# Editing a minibinder against Marinobacter methylaspartate mutase

A histidine in a loop, just ahead of a helix bearing valine, alanine and leucine, marks this site on methylaspartate mutase from Marinobacter. The binder set against it was a helical miniprotein of 78 residues.

Target sequence: MKKTCSKTVILGVAESDAHVVANKLIEARLEASGYEVVNLGACTPLSEFGQAYENHPESVAILIGTLNGHALQDLSDLLWMKQKFAVNCPVIVGGKLGLSPGKAQRVGQTLLNRGVDALINDIEDVLSYIQQGQYGLAKTG

Starting binder: SKSLSFEQVVAKMRGFLEMYRPTIKKLIEEQGEDGVRDEAFETFRNSMESRGYAQQFEENYFLFKAAFAELFNEIMSQ

The two are predicted to dock like this:
Amino acid sequence: MKKTCSKTVILGVAESDAHVVANKLIEARLEASGYEVVNLGACTPLSEFGQAYENHPESVAILIGTLNGHALQDLSDLLWMKQKFAVNCPVIVGGKLGLSPGKAQRVGQTLLNRGVDALINDIEDVLSYIQQGQYGLAKTG
Amino acid sequence: SKSLSFEQVVAKMRGFLEMYRPTIKKLIEEQGEDGVRDEAFETFRNSMESRGYAQQFEENYFLFKAAFAELFNEIMSQ
């Protein structure tokens, strides 16, 4: 018996980032909520996120972690990746974007301009964000 | 900024660790305990900071890290 809504999430850590514990905890929490998780792991280039979306076009989100301060470099080609692979689910980025609030804000704005749909650091807020999108609610951000 | 009592923070630490116990145990087997404990604390801290407790965690960093490590060792030994 299938749920009325079979949901896949693509999950990984940005290309230069080897942090794996948060990635595995996020995977476990998503699975506990009924999502099927395609977990690409650490050190994942954007082309692999795009290839995963091609293989799982039903995916309701792409979640990318970044903790090492290199988000701008790792995600520089995000808009091109979304266009190349026809990504039409939200791309959600979480982690640490800078050492000061001012830098984190500037990095965050640049990422949003490059095609990130939401910057969310807490998995419970990620789950809420995804559920709102699945019910067709209007989104900003 | 928000603030919780110490007992409330410990309760949230316990809930986090109990929720993730099987996953954390597997990570310990793969990567060793010390690194996993440190990254798990930072994951917990980042979540709490995003919910408005950033000043509290900055002011009490070492107290909360020590409390988390004690609970981590208690729960993962079960």

All structures and binding outcomes here were computed, and none was checked by experiment.

At the start, Phe16, Tyr20, Thr23 and Leu27 of binder helix 1 lay along the target helix bearing Val21, Lys24, Leu25, Ala28 and Arg29. Binder helix 2 ran from the target's His19 across to Asn121 and Asp122. Each mutant was made from the current lead, the best design up to that point.

## N46L

Asn46, on binder helix 2, only grazed the target's Lys96 and Asn121. Introducing N46L increased predicted affinity, and the mutant became the current lead. The leucine settled against target Gly95, where the lack of a side chain probably left backbone exposed for a nonpolar group to cover.

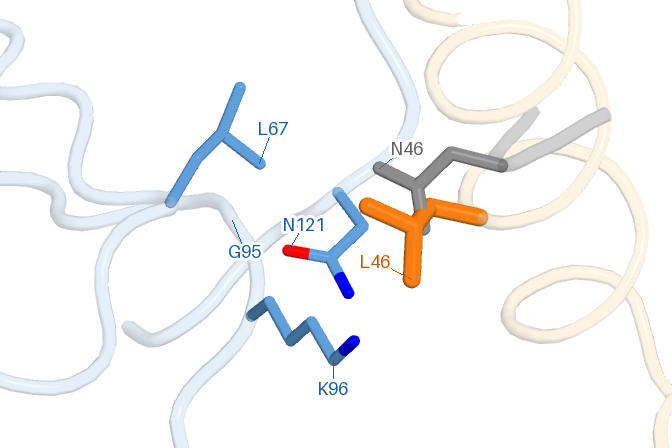
N46L beside target Leu67, Gly95, Lys96 and Asn121, with the old side chain gray, the new one orange and target residues blue. Throughout, dashed lines are the polar contacts of just the one model drawn; the description keeps to bonds found in a majority of the models.

## L46Y

Next, the leucine resting on target Gly95 became tyrosine. The effect on modelled binding was a large reduction, so Leu46 stayed. Tyrosine reached target Leu67 and Lys96, and binder Ser50 gained contact with Asn121, but the Gly95 contact was lost. The ring may have been too bulky to sit where leucine had.

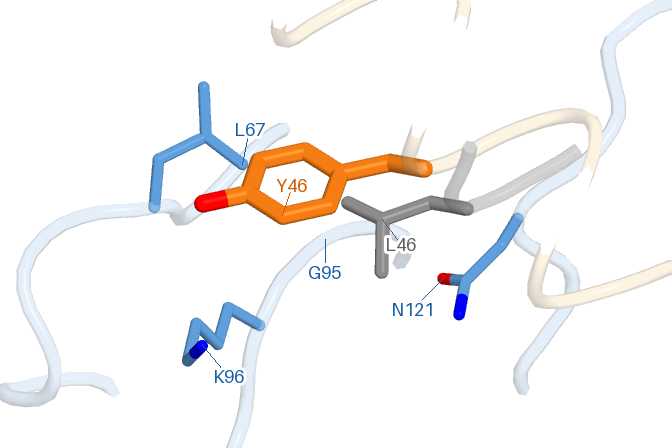
L46Y with target Leu67, Gly95, Lys96 and Asn121.

## S47K

Ser47, on binder helix 2, was hydrogen-bonded to target Asp122. S47K was predicted to leave binding about as tight, and was not kept. Lysine still touched Asp122 but made neither the hydrogen bond nor a salt bridge, so a nearby opposite charge brought no evident benefit.

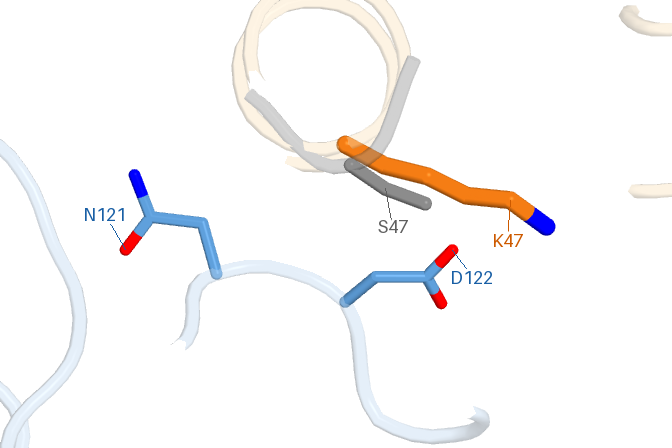
S47K with target Asn121 and Asp122.

## E58R

Glu58, on binder helix 3, had no consistent contact with the target. Introducing E58R raised computed affinity, and the edit was carried forward. Arginine just brushed target Pro101, which hardly explains the gain, although removing a negative charge may have helped.

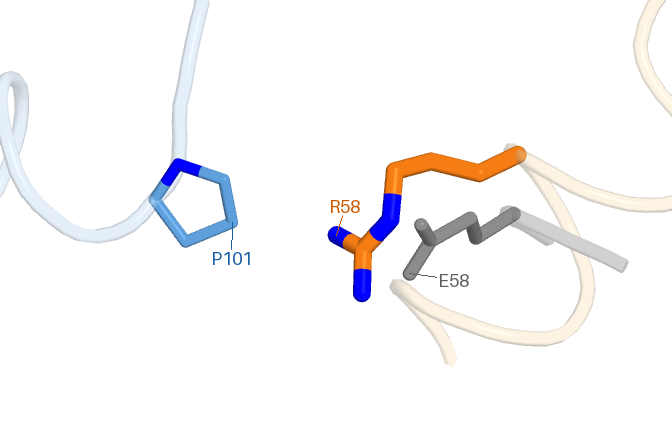
E58R with target Pro101.

## E39I

Glu39, on binder helix 2, lay against target His19 and Val21 and hydrogen-bonded to the Val21 backbone. What E39I did to predicted binding was reduce it sharply, and the current lead stood. The mutant could not be placed reliably on the target. Isoleucine cannot accept a hydrogen bond from a backbone amide, so an anchor had probably gone.

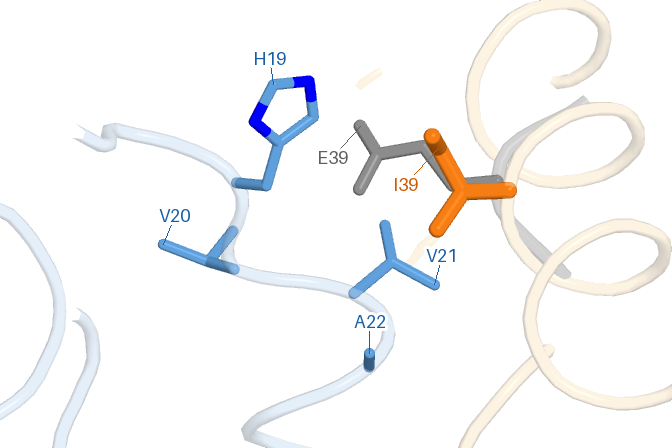
E39I with target His19, Val20, Val21 and Ala22.

## L27N

Leu27, on binder helix 1, leaned on target Val21 and Lys24. By prediction, L27N left the binder holding far less tightly, and it was dropped. No dependable binding arrangement emerged. A short polar amide is presumably a poor partner for valine and the hydrocarbon stem of lysine.

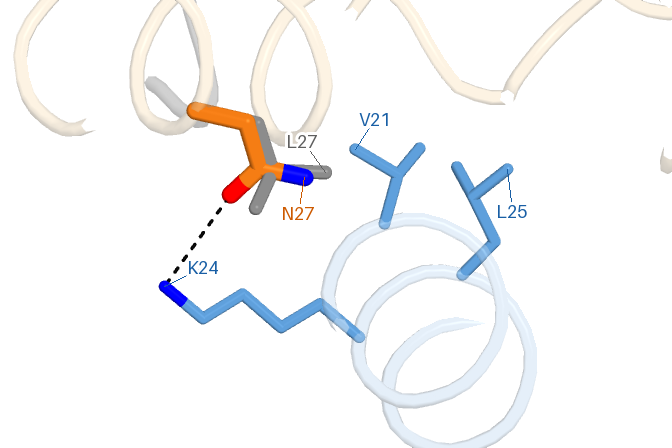
L27N with target Val21, Lys24 and Leu25.

## S50Q

In the current lead, Ser50 of helix 2 made only glancing contact with target Asn121 and Asp122. Introducing S50Q increased modelled affinity, and the edit was kept. Glutamine hydrogen-bonded to the backbone of target Leu119 and Asn121 and lay against Ile120 and Asn121. Binder Tyr20 also gained contact with target Ile123, and Leu46 with Lys96 and Asn121. The longer side chain apparently bridged a gap that serine could not, helping its neighbours to seat.

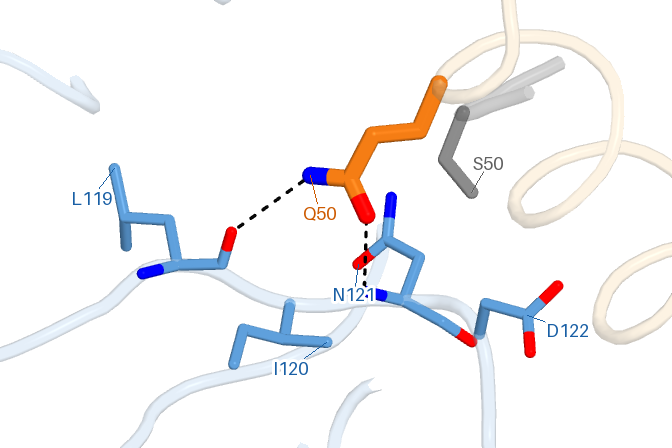
S50Q with target Leu119, Ile120, Asn121 and Asp122.

## K12E/D38Y

Neither Lys12 on binder helix 1 nor Asp38 on helix 2 touched the target consistently. Together, K12E and D38Y improved predicted binding, and both entered the current lead. Glu12 remained out of contact, while Tyr38 skimmed target Lys96. Binder Glu42 gained a salt bridge to Lys96, and binder Arg51 lost its bridge to Asp122. The benefit may have arisen around Lys96, but this mutant could not separate the edits.

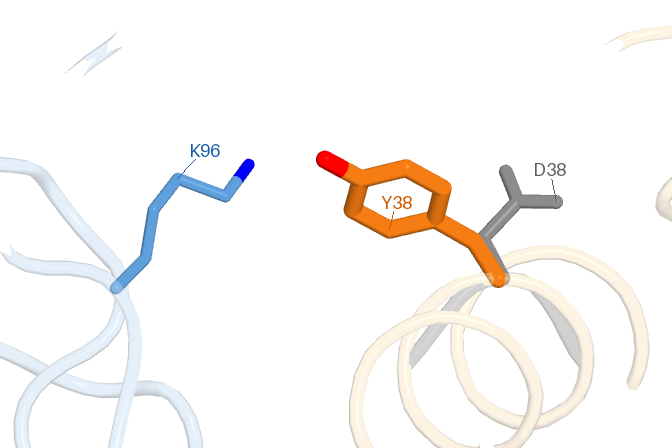
D38Y with target Lys96.

## Y38Q

Binder Tyr38, with its light touch on target Lys96, was then changed to glutamine. Y38Q was predicted to leave the binder less tightly bound, so tyrosine stayed. Glutamine made no lasting contact, and both the Glu42 bridge to target Lys96 and the packing of Arg58 against target Pro101 disappeared. Tyrosine may therefore have acted indirectly, by steadying other contacts.

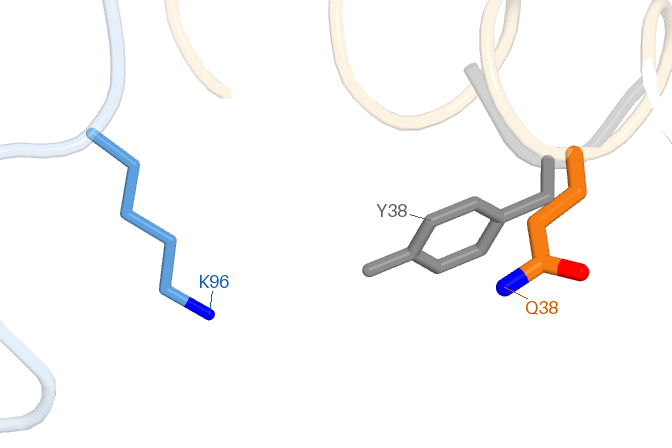
Y38Q with target Lys96.

## A40E

Ala40, on binder helix 2, sat just within reach of target Val21. Introducing A40E greatly decreased computed affinity, and the edit was discarded. The model gave no trustworthy placement for the binder, plausibly because a carboxylate is costly to bury beside a nonpolar patch.

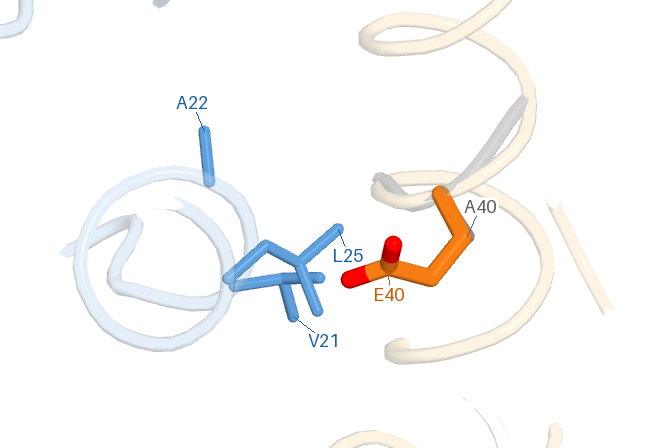
A40E laid onto the earlier design's pose, with target Val21, Ala22 and Leu25.

## E39Q/T43V

Binder Glu39 by now hydrogen-bonded to the backbone of target Val20 and Val21, while Thr43, a turn along helix 2, touched Ala22. The effect of E39Q/T43V was a steep fall in predicted binding, and neither edit was kept. Gln39 retained its packing and the Val21 bond but lost the bond to Val20. Val43 added contact with target Leu25, and binder Gln50 gained a bond to the Asp122 backbone. An amide may cap the start of the target helix less well than a carboxylate, though losing the threonine hydroxyl could also have mattered.

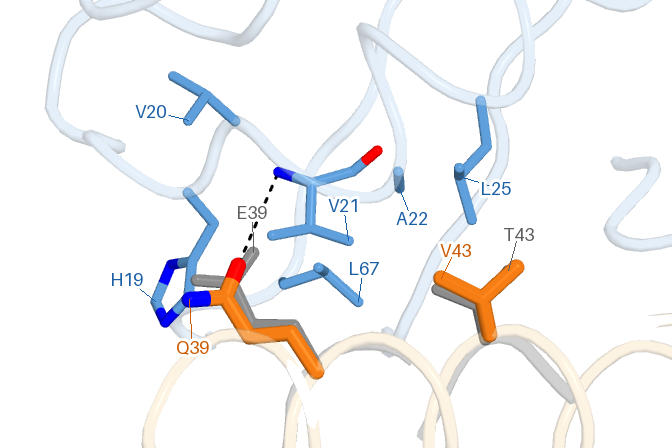
E39Q/T43V with target His19, Val20, Val21, Ala22, Leu25 and Leu67.

## T23L/T43W

Thr23 of binder helix 1 nestled among target Lys24, Leu25 and Ala28, and Thr43 faced Ala22. In the prediction, T23L/T43W left binding far weaker, and both threonines stayed. No well-defined complex resulted. Each edit added bulk where the helices already met, so crowding was a likely cause, but neither could be blamed alone.

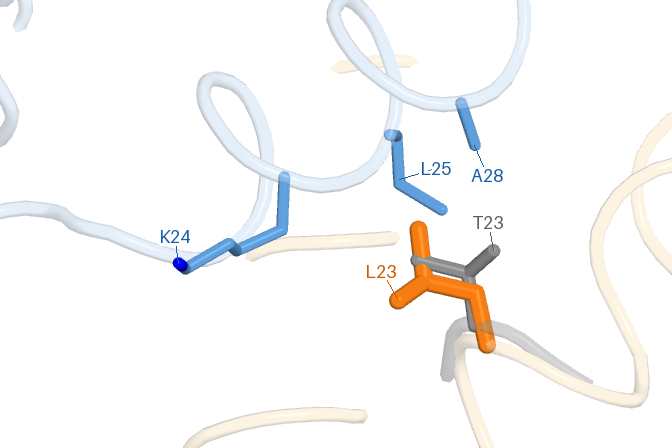
T23L with target Lys24, Leu25 and Ala28.

## F16M/L46Y

Phe16 of binder helix 1 rested on target Leu25, while Leu46 contacted Gly95, Lys96 and Asn121. Introducing F16M/L46Y cut predicted affinity severely, and the current lead was unchanged. The binder's position became uncertain. Tyr46 had already fared badly alone and may have been enough to cause this, leaving the effect of Met16 unknown.

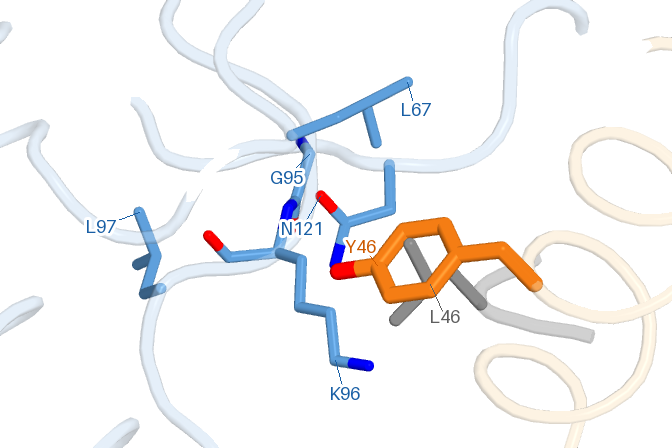
L46Y with target Leu67, Gly95, Lys96, Leu97 and Asn121.

## E39F

Here phenylalanine replaced binder Glu39, which sat beside target His19 and bonded to the Val20 and Val21 backbone. What this did to modelled binding was reduce it greatly, and glutamate was retained. As with isoleucine, there was no reliable docking, suggesting that nonpolar bulk could not replace those hydrogen bonds.

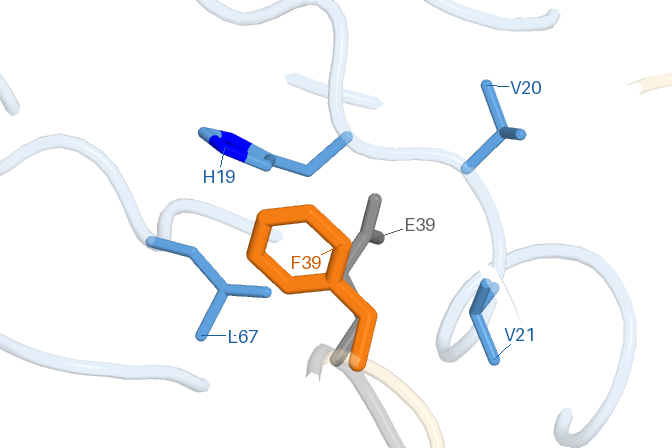
E39F with target His19, Val20, Val21 and Leu67.

## Q50N

Binder Gln50 reached the backbone of target Leu119 and Asn121, and asparagine offered the same amide on a shorter stem. Q50N was computed to leave the binder far less tightly bound, and was set aside. The mutant had no convincing bound position. Probably the amide, a methylene shorter, no longer spanned the gap.

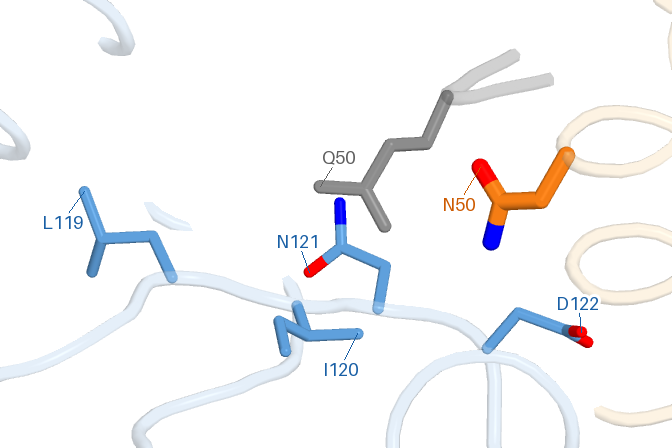
Q50N with target Leu119, Ile120, Asn121 and Asp122.

## Q50S

This edit restored the original serine in place of binder Gln50, which lay along target Leu119 to Asn121. Introducing Q50S decreased predicted affinity by a wide margin, so glutamine stayed. Serine merely grazed target Asn121 and Asp122, and binder Tyr20 lost its contact with Ile123. That again pointed to reach as the requirement here.

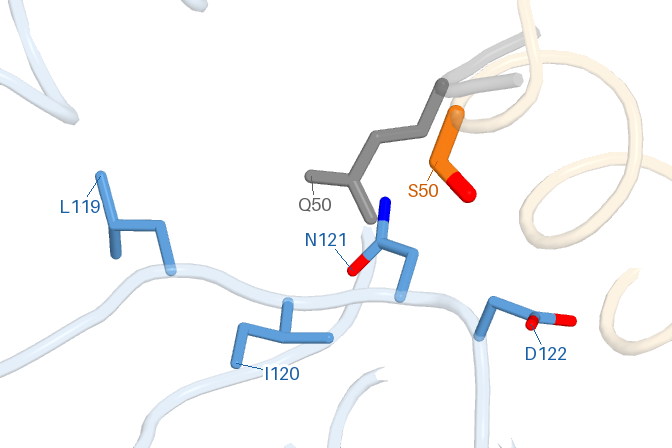
Q50S with target Leu119, Ile120, Asn121 and Asp122.

## L27M

Binder Leu27, still against target Val21 and Lys24, became methionine. The result was a large reduction in computed binding, and leucine was kept. Methionine held those contacts and added target Leu25, so the contacts did not explain the loss. Taken with L27N, this suggested that leucine's branched shape mattered as well as its nonpolar character.

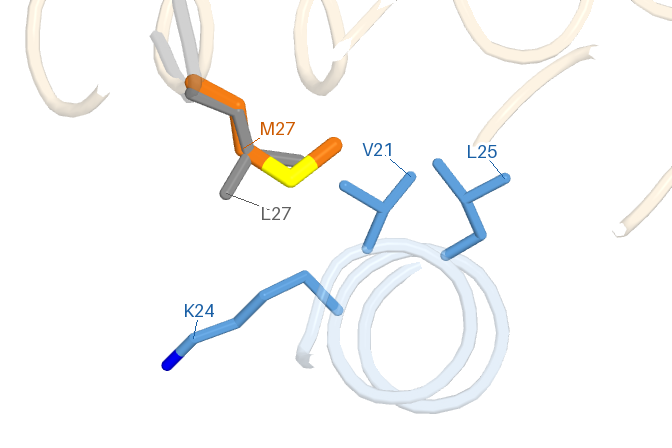
L27M with target Val21, Lys24 and Leu25.

## A40L

Binder Ala40, at the fringe of target Val21, was enlarged to leucine. A40L was predicted to leave binding about as tight, and alanine remained. Leucine made fuller contact with Val21. Since a larger residue fitted, the trouble with glutamate had more likely been charge than size.

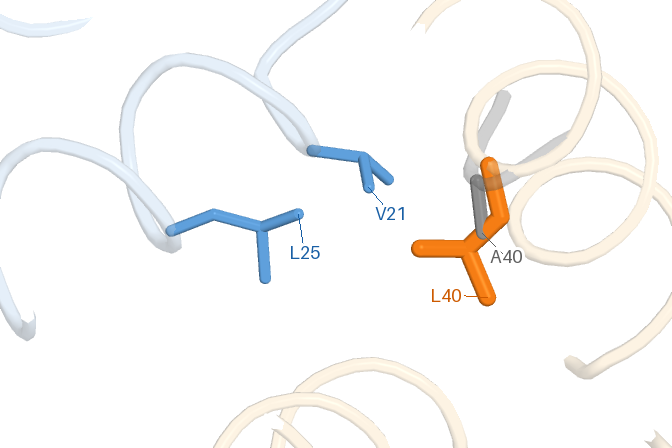
A40L with target Val21 and Leu25.

## R58M

In the current lead, Arg58 rested against target Pro101. Introducing R58M left predicted affinity essentially unchanged, and arginine stayed. Methionine made the same contact, so a positive charge seemed unnecessary. The earlier gain over glutamate may have come from losing the acid or from offering the proline a longer nonpolar stem.

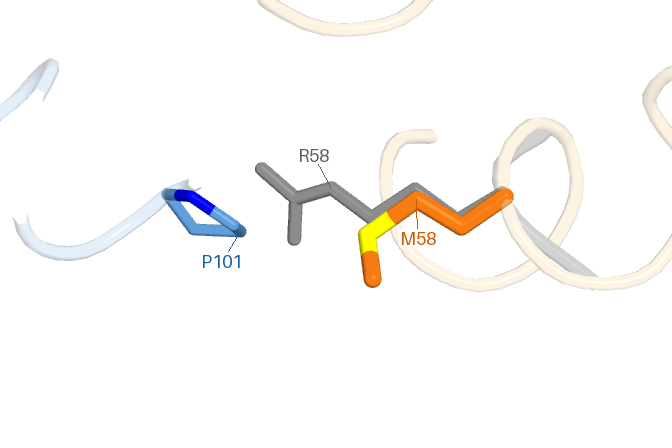
R58M with target Pro101.

## K12E/D38Y/N46L/S50Q/E58R

The best design overall combined K12E, D38Y, N46L, S50Q and E58R. Its predicted binding was far better than that of the starting binder, and its interface was modelled with confidence.

Final binder: SKSLSFEQVVAEMRGFLEMYRPTIKKLIEEQGEDGVRYEAFETFRLSMEQRGYAQQFRENYFLFKAAFAELFNEIMSQ

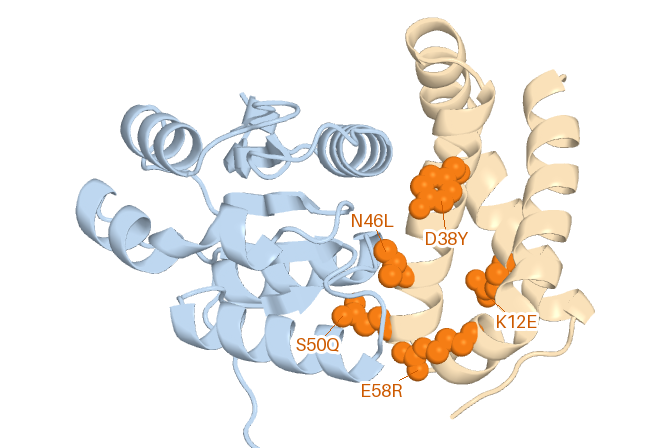
The whole final complex, with the target pale blue, the binder pale orange and side chains that differ from the start as orange spheres.

## What this target wants from a binder

The predictions favored polar side chains that reached exposed target backbone: glutamate at binder position 39 for Val20 and Val21, and glutamine at 50 for Leu119 and Asn121. They also favored leucine at 27, against target Val21 and Lys24, and at 46, over Gly95. Binder Phe16, Tyr20, Thr23 and Thr43 covered the target helix around Ala22 and Leu25, though none was edited alone. At the rim, tyrosine at 38 was preferred to glutamine, perhaps because it supported the Glu42 bridge to target Lys96. There was more latitude at binder positions 40 (alanine or leucine), 47 (serine or lysine) and 58 (arginine or methionine).

The changes to avoid, by these predictions, were nonpolar residues at 39, shorter side chains at 50, tyrosine at 46, glutamate at 40 or 58, asparagine or methionine at 27, and added bulk at 23 and 43 together. Extra contacts were no guarantee of better predicted binding, which seemed to depend more on side chains whose length, shape and polarity matched the patch beneath them.